Researcher: The target is a DUF3343 domain-containing protein from Clostridium: METYENEFIIVFQSYNQAMLLYSELIKMGCKVQMVSTPCNLTKGCSQSITFSTIDIRKIIDALENNNMKVAGIYKIIKNNNYVNYIPIQRA

The starting nanobody, numbered sequentially along the chain, is: QVQLAESGGGLVQPGGSLRLSCSASGGVNRIILMGWYRQAPGKQRELVASILAIDDDETNYADSVKGRFTISRDNVEKRVYLEMNNLKPEDTAVYYCNALLLYRSYWGQGTQVTVSS

Co-folded model of the target and the binder:
Amino acid sequence: METYENEFIIVFQSYNQAMLLYSELIKMGCKVQMVSTPCNLTKGCSQSITFSTIDIRKIIDALENNNMKVAGIYKIIKNNNYVNYIPIQRA
Amino acid sequence: QVQLAESGGGLVQPGGSLRLSCSASGGVNRIILMGWYRQAPGKQRELVASILAIDDDETNYADSVKGRFTISRDNVEKRVYLEMNNLKPEDTAVYYCNALLLYRSYWGQGTQVTVSS
């Protein structure tokens, strides 16, 4: 069972999106982690980035500056031994 | 378009208290995070406090204001408050409300807080 320290996860449309954003965020000094995308958020093997509330401004700025439309961004909610994902923007 | 309206700034003595208020209108369903930033003359704008506008109202504070300032929000009216207690001269700044959405943010006009004898 993987446990995440960070509160948010980004799901990308492509591996190249994930790699591009990850390198930018590291250069900006963000404390991010590259992780395997949880299966309930994707149908295949893909990579995601986790980040915390303290970096949320930098994350949003990086998405805007790169004109990057990701597949989704979710808040990670842990309850006992299971994990839920809540989209940060309501439909 | 989100519009932000700030109020509550002013002149107070050291040790005094103020309550800042910020109301949001327009696309408020899409707001992820609201917060207060401040900028003193000659300094960079810095985060004071932020509160998530999704689900559980998680808060974050600058170390310099922890224990003295409290951020809260009203879900129904989409207002954010900053209760500032035990104010110090170094808290003197223009305070800005900010609303963060995916891919952009909106700022208020700012409200002056001055702490002086």

Modeller: Every structure and effect on binding here is a computed prediction, not a measurement.

Researcher: The first variant is L101->E in the binder's CDR3, where leucine only grazes target I60. Is it a poorer binder than the starting design?

Modeller: Yes, it is predicted to be poorer, and it has no reliable docking pose. So faint an original contact doesn't explain the loss. The starting design remains the incumbent.

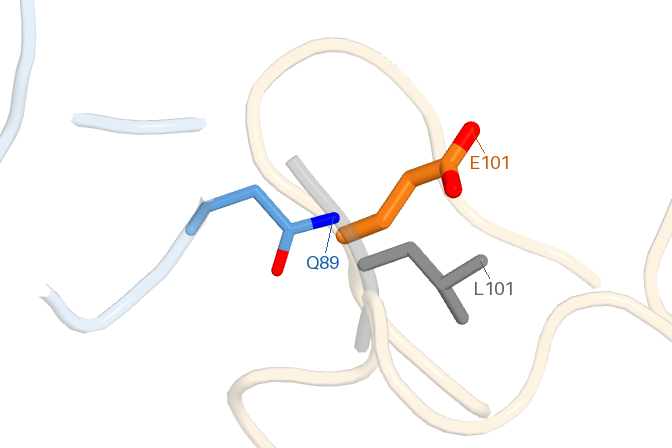
L101->E beside target Q89, with the old side chain gray, the new one orange and target residues blue. These views use one predicted model apiece and draw its polar contacts as dashes; a bond that most other predictions lack is treated as absent in the text.

Researcher: D55->G changes a CDR2 aspartate that brushes target I77 and I86. Does it gain or lose affinity?

Modeller: It gains predicted affinity and becomes the incumbent. Glycine brushes the same residues. Binder R30 and L101 now reach target A91, and binder I32 meets target I56, though binder D56 loses its salt bridge to target K75 and binder Y103 its hydrogen bond to the target's V70 backbone. Glycine's flexibility may let the loop settle differently.

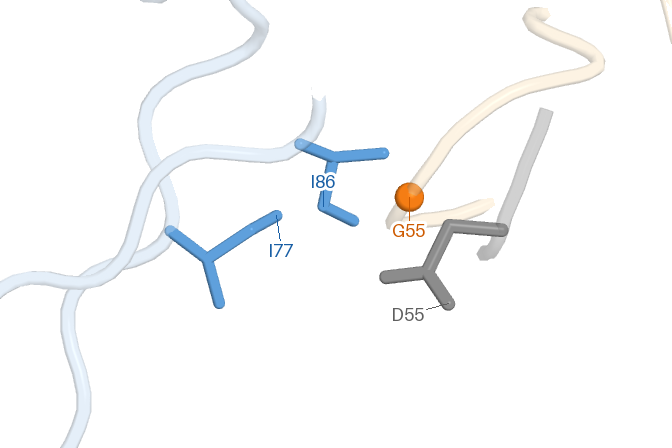
D55->G with target I77 and I86.

Researcher: Take L100->I with L101->F in CDR3. The first leucine lies against target R57 and I60, the second against A91. Is that an improvement?

Modeller: No, a large predicted step backward, with no dependable pose. Branching near the backbone or a bulky ring could spoil the fit, but neither swap is isolated.

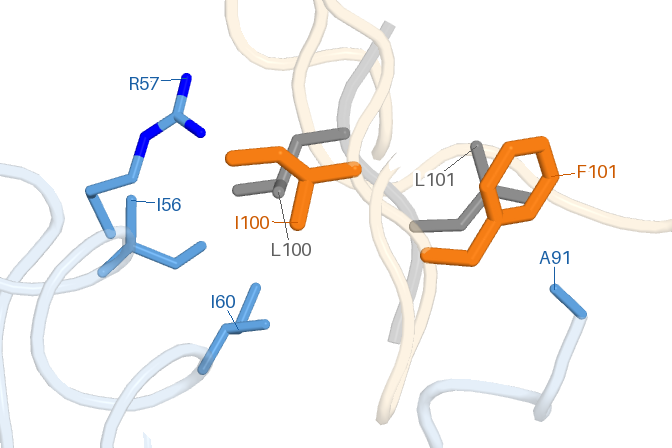
L100->I and L101->F with target I56, R57, I60 and A91.

Researcher: Are L33->D, I54->V and R104->G likely to make the binder stickier? In CDR1, L33 skims target T53, I56 and R57. The binder's CDR2 I54 nestles against target F8, K75, I86 and I88, and its CDR3 R104 meets target A91.

Modeller: No, likely far less sticky, and its placement is uncertain. Each swap removes hydrocarbon surface, which may leave the largely nonpolar patch poorly covered.

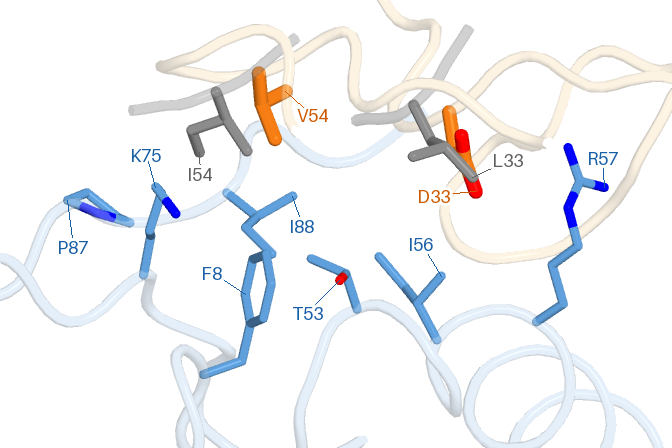
I54->V and L33->D with target F8, T53, I56, R57, K75 and I88.

Researcher: Should I expect a boost from R30->L with Y103->F? CDR1's R30 rests on target R90 and A91 and hydrogen-bonds to the R90 backbone. CDR3's Y103 contacts target L63 and E64 and bonds to the M68 backbone.

Modeller: No, expect a steep decline, with no credible pose. Neither new side chain can donate those hydrogen bonds, a plausible cost, though the blame can't be divided.

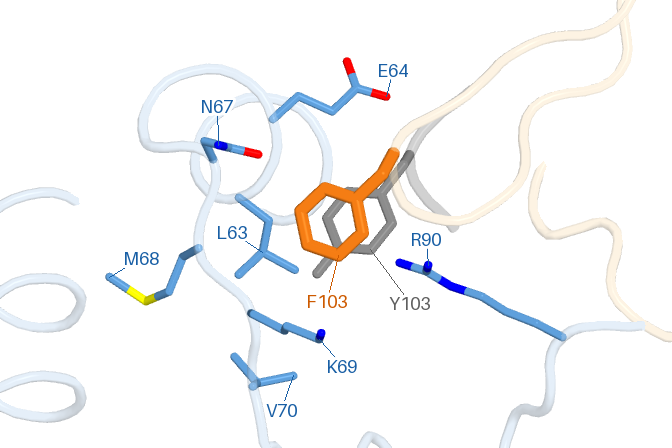
Y103->F with target L63, E64, M68, K69 and V70.

Researcher: R30->Y replaces that same arginine at target R90 and A91, while L100->R replaces the leucine on target R57 and I60. Better binder or worse?

Modeller: A better one in the prediction, and the new incumbent. Binder Y30 spreads over target I88, Q89 and R90, and binder R100 forms a salt bridge with E64 on a target helix. The pose shifts, bringing binder L33 and S50 to target R57 while binder L52 leaves target F8. A broad ring and a complementary charge may both help.

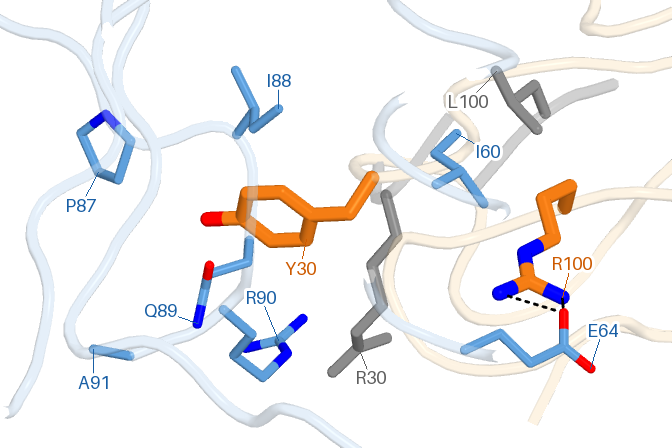
R30->Y and L100->R with target I60, E64, I88, Q89 and R90.

Researcher: Consider L33->G, G55->S and R100->Y. Binder L33 leans on target R57, G55 barely reaches target K75, and R100 pairs with target E64. Is this a poorer binder than the incumbent?

Modeller: Yes, predicted to be much poorer, with no trustworthy pose. Glycine offers no side chain for packing and tyrosine no positive charge. Either could matter, as could serine's effect on the loop.

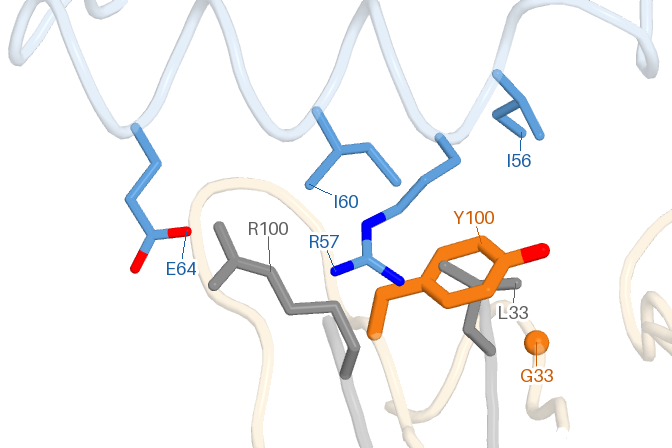
R100->Y and L33->G with target I56, R57, I60 and E64.

Researcher: What about Y30->D, L52->K and L102->S? Y30 covers target I88 through R90, CDR2's L52 touches target T53 and I56, and CDR3's L102 sits against target L63, I73 and Q89. Is affinity gained or lost?

Modeller: Predicted affinity falls sharply, and no convincing pose emerges. Putting charged or small polar groups at all these packing positions probably costs too much nonpolar contact.

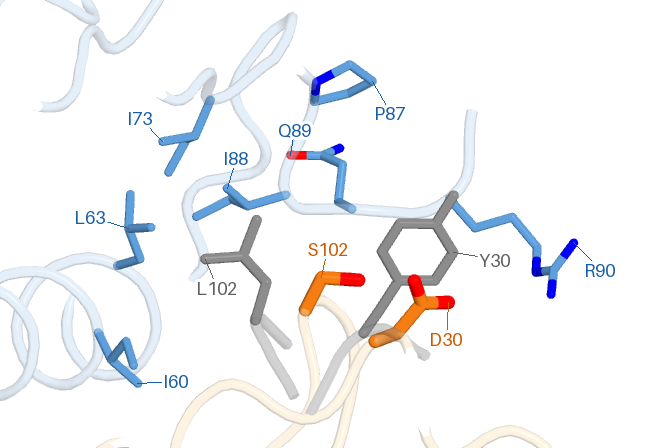
L102->S and Y30->D, laid onto the earlier design's pose, with target L63, I73, I88, Q89 and R90.

Researcher: Do Y30->I, G55->P and Y103->F improve on the incumbent? Y30 lies along target I88 through R90, G55 grazes target K75, and Y103 touches target K69 and hydrogen-bonds to the V70 backbone.

Modeller: No, a major predicted setback, without a reliable pose. Both variants carrying Y103->F fare badly, hinting that the hydroxyl matters, but the smaller residue at 30 or the rigid proline could also be responsible.

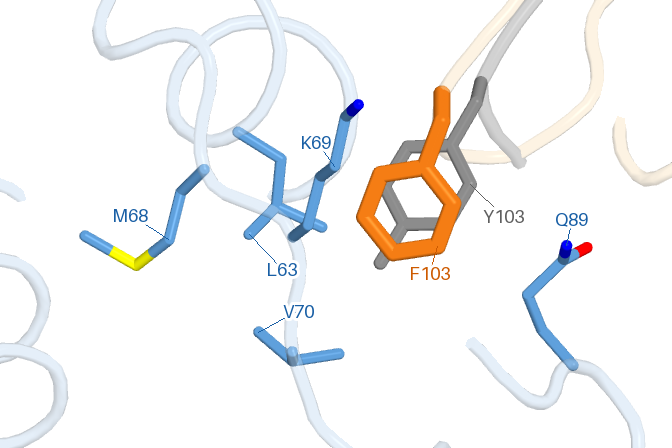
Y103->F with target L63, M68, K69, V70 and Q89.

Researcher: Y30->N changes the ring on target I88 through R90, and L52->F the leucine on target T53 and I56. Is the pair likely to be stickier?

Modeller: No, likely much less sticky, with the docking unresolved. Asparagine offers less surface, while phenylalanine may crowd the target helix.

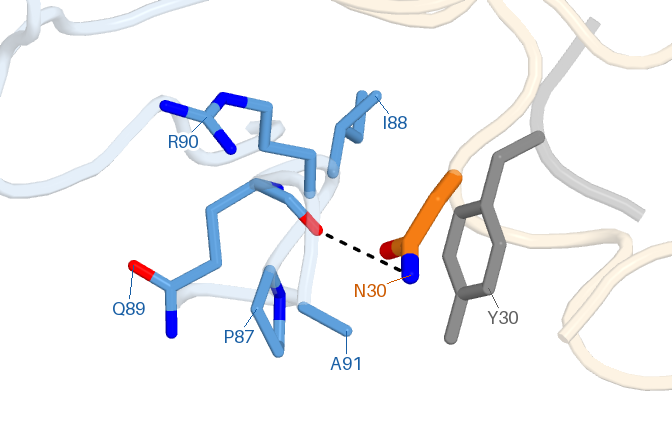
Y30->N with target P87, I88, Q89, R90 and A91.

Researcher: Y30->R and R100->L restore the original residues, alongside L33->D. The incumbent's side chains there meet target I88 through R90, E64 and R57, respectively. Should I expect a boost?

Modeller: No, expect a large decline. The pose shifts, and binder D33 forms a salt bridge with target R57. But binder R30 only skims target Q89 and R90, and binder L100 settles on target I56, R57 and I60 with no bridge to E64. The new charge pair apparently can't cover the losses.

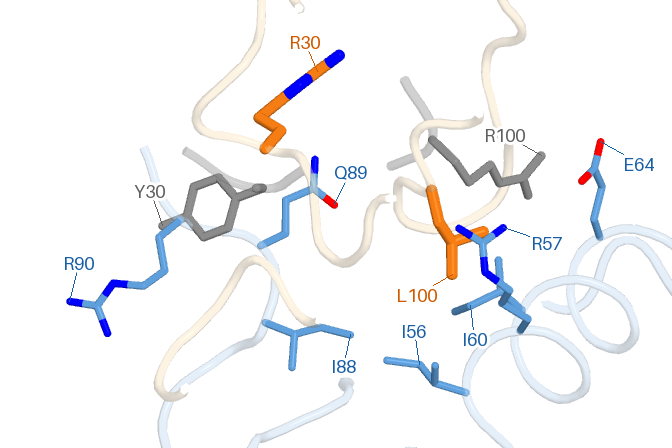
Y30->R and R100->L with target I56, R57, I60, E64, Q89 and R90.

Researcher: Does Y30->N alone, replacing the ring along target I88 through R90, make a better or worse binder?

Modeller: A worse one, as modelled. Asparagine touches target Q89 and hydrogen-bonds to the R90 backbone, but no longer packs against I88, and binder L102 leaves target L63. Even with binder R100 gaining a salt bridge to target D61, broad coverage seems worth more. The larger predicted drop with L52->F included suggests that phenylalanine adds its own harm.

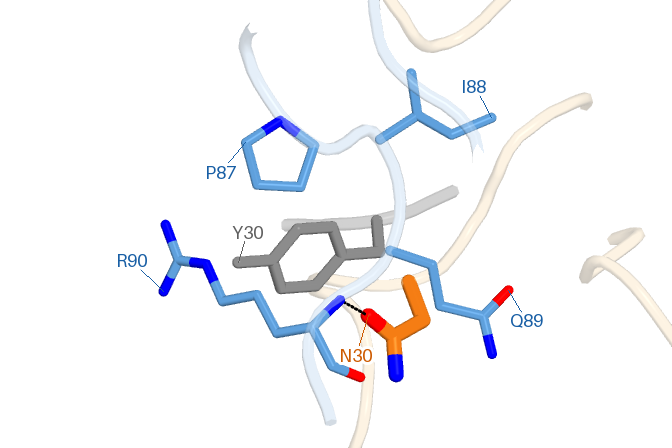
Y30->N with target P87, I88, Q89 and R90.

Researcher: D56->T changes a CDR2 aspartate just touching target T53, and L102->Y the leucine against target L63, I73 and Q89. Is this variant a poorer binder?

Modeller: Yes, far poorer in the prediction, with no settled pose. Tyrosine may be too large for that site, although the threonine's part is unknown.

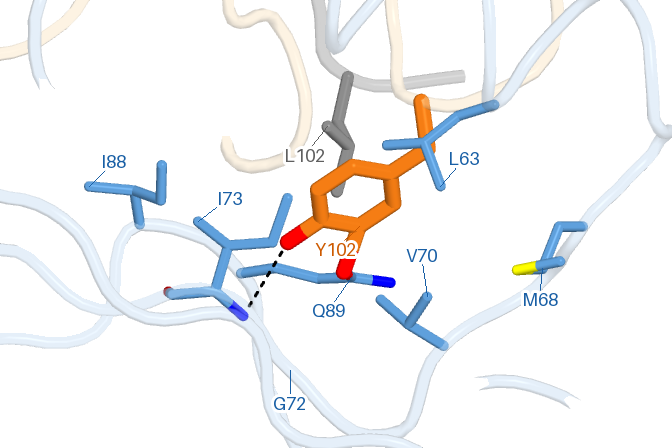
L102->Y with target L63, V70, I73, I88 and Q89.

Researcher: Take L52->I with L101->E. L52 rests on target T53 and I56, and L101 now has no consistent target contact. Does affinity rise or fall?

Modeller: Predicted affinity rises, making this the incumbent. Binder I52 keeps those contacts and adds target R57, while binder E101 forms a salt bridge with target R90. The binder's G27 backbone also hydrogen-bonds to that arginine. L101->E is unfavorable in the starting design, so its value may depend on the shifted pose putting R90 within reach, though I52 could account for the gain too.

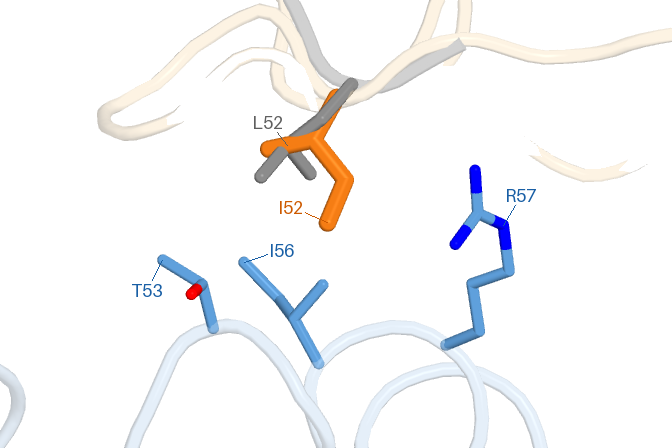
L52->I with target T53, I56 and R57.

Researcher: E58->D shortens a CDR2 residue whose backbone hydrogen-bonds to target R57. Is it an improvement?

Modeller: No, predicted binding is roughly equal, so the incumbent stays. Aspartate keeps the backbone bond and adds a salt bridge to that arginine. The contacts don't explain why this brings no clear gain.

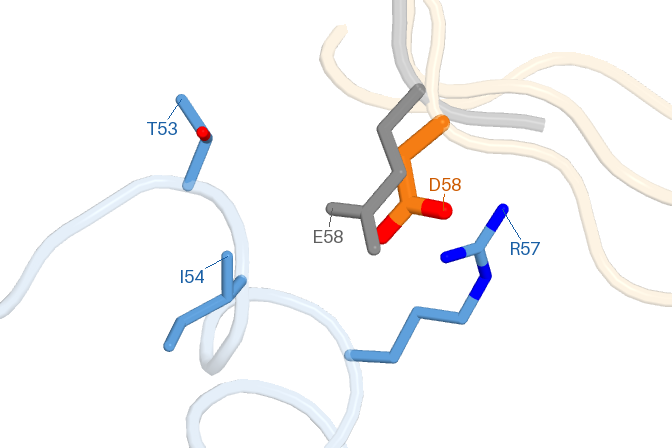
E58->D with target T53, I54 and R57.

Researcher: Now E58->D comes with I52->T and L102->I. E58 has its backbone bond to target R57, I52 contacts target T53, I56 and R57, and L102 contacts target L63, I73 and Q89. Is the binder likely stickier?

Modeller: Yes, likely stickier, and this becomes the incumbent. Binder T52 only brushes its neighbors, while binder D58 bridges to target R57 and lies against target T53 and I54. Binder I102 keeps target I73 and Q89, and binder Y103 gains a hydrogen bond to the target's M68 backbone. Since E58->D alone is neutral, the gain presumably needs at least one other swap. Perhaps the smaller threonine lets CDR2 sit closer.

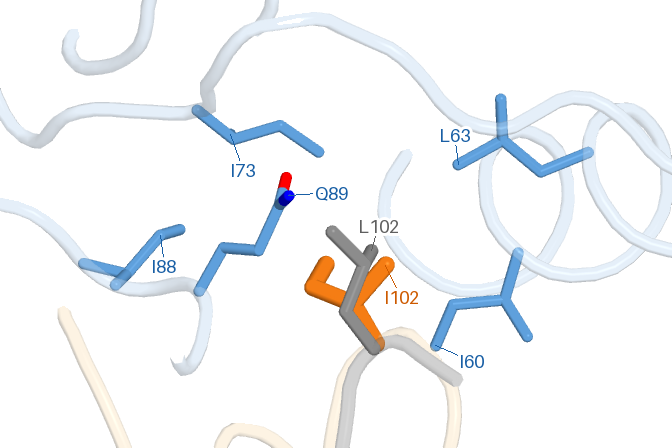
L102->I with target I60, L63, I73, I88 and Q89.

Researcher: Should I expect a boost from G27->P, Y30->I and G55->D? In CDR1, G27's backbone bonds to target R90 and Y30 covers target I88 through R90. G55 lightly touches target E7, F8, T53 and K75.

Modeller: No, expect a decline, so the incumbent stands. Proline, which lacks a backbone NH, loses steady contact with the target, while isoleucine keeps tyrosine's partners. Binder D55 touches target F8, hydrogen-bonds to T53 and bridges to K75, but sits near the like-charged E7. The lost backbone bond or that repulsion may outweigh the gains.

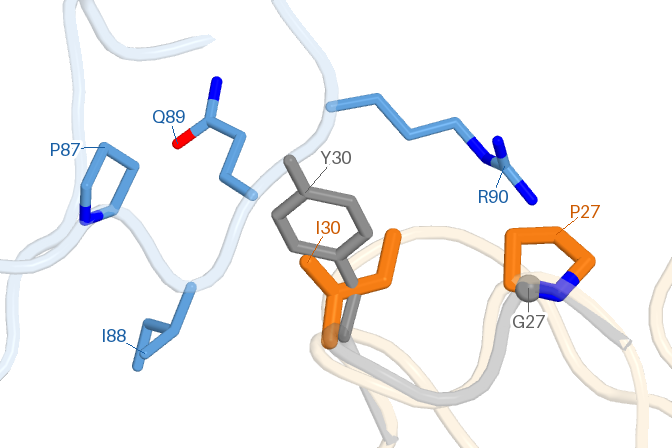
Y30->I and G27->P with target P87, I88, Q89 and R90.

Researcher: Which design is best overall?

Modeller: The one carrying R30->Y, L52->T, D55->G, E58->D, L100->R, L101->E and L102->I, which has a confidently modelled interface and is predicted to bind far better than the start: QVQLAESGGGLVQPGGSLRLSCSASGGVNYIILMGWYRQAPGKQRELVASITAIGDDDTNYADSVKGRFTISRDNVEKRVYLEMNNLKPEDTAVYYCNAREIYRSYWGQGTQVTVSS

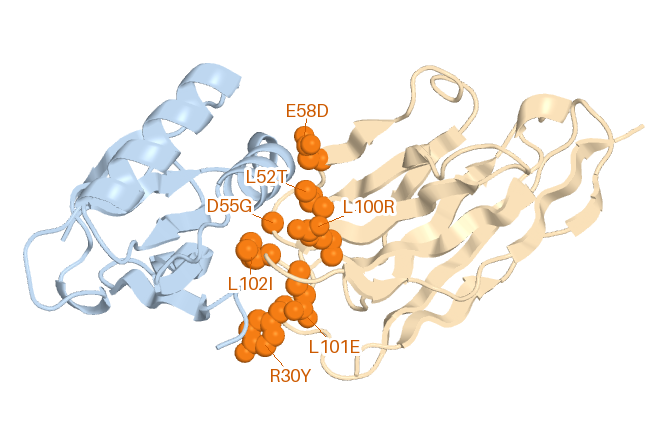
The final complex, with the target pale blue, the binder pale orange and side chains that differ from the start as orange spheres.

Researcher: What does this target want from a binder?

Modeller: The predictions favor nonpolar packing bordered by matched charges. Binder I32, L33 and I54 together cover target F8, I56, I60 and I88, while a leucine or isoleucine at binder 102 meets target I73 and Q89. Binder 30 favors a broad tyrosine ring along target I88 through R90, and binder Y103 offers its hydroxyl to the target's M68 and V70 backbone.

Around these, the favored design pairs binder R100 with target E64, binder E101 with target R90, and binder D58 with target R57, where binder S50 also hydrogen-bonds. It keeps glycine at binder 27 and 55, and a compact residue at 52.

The predictions argue against asparagine at binder 30. Less directly, since these swaps come in combinations, they discourage aromatics at 52 or 102, stripping the nonpolar side chain from 33, and removing the hydroxyl at 103. An added salt bridge is no guarantee of better predicted binding, and it seems to help only when the surrounding packing holds.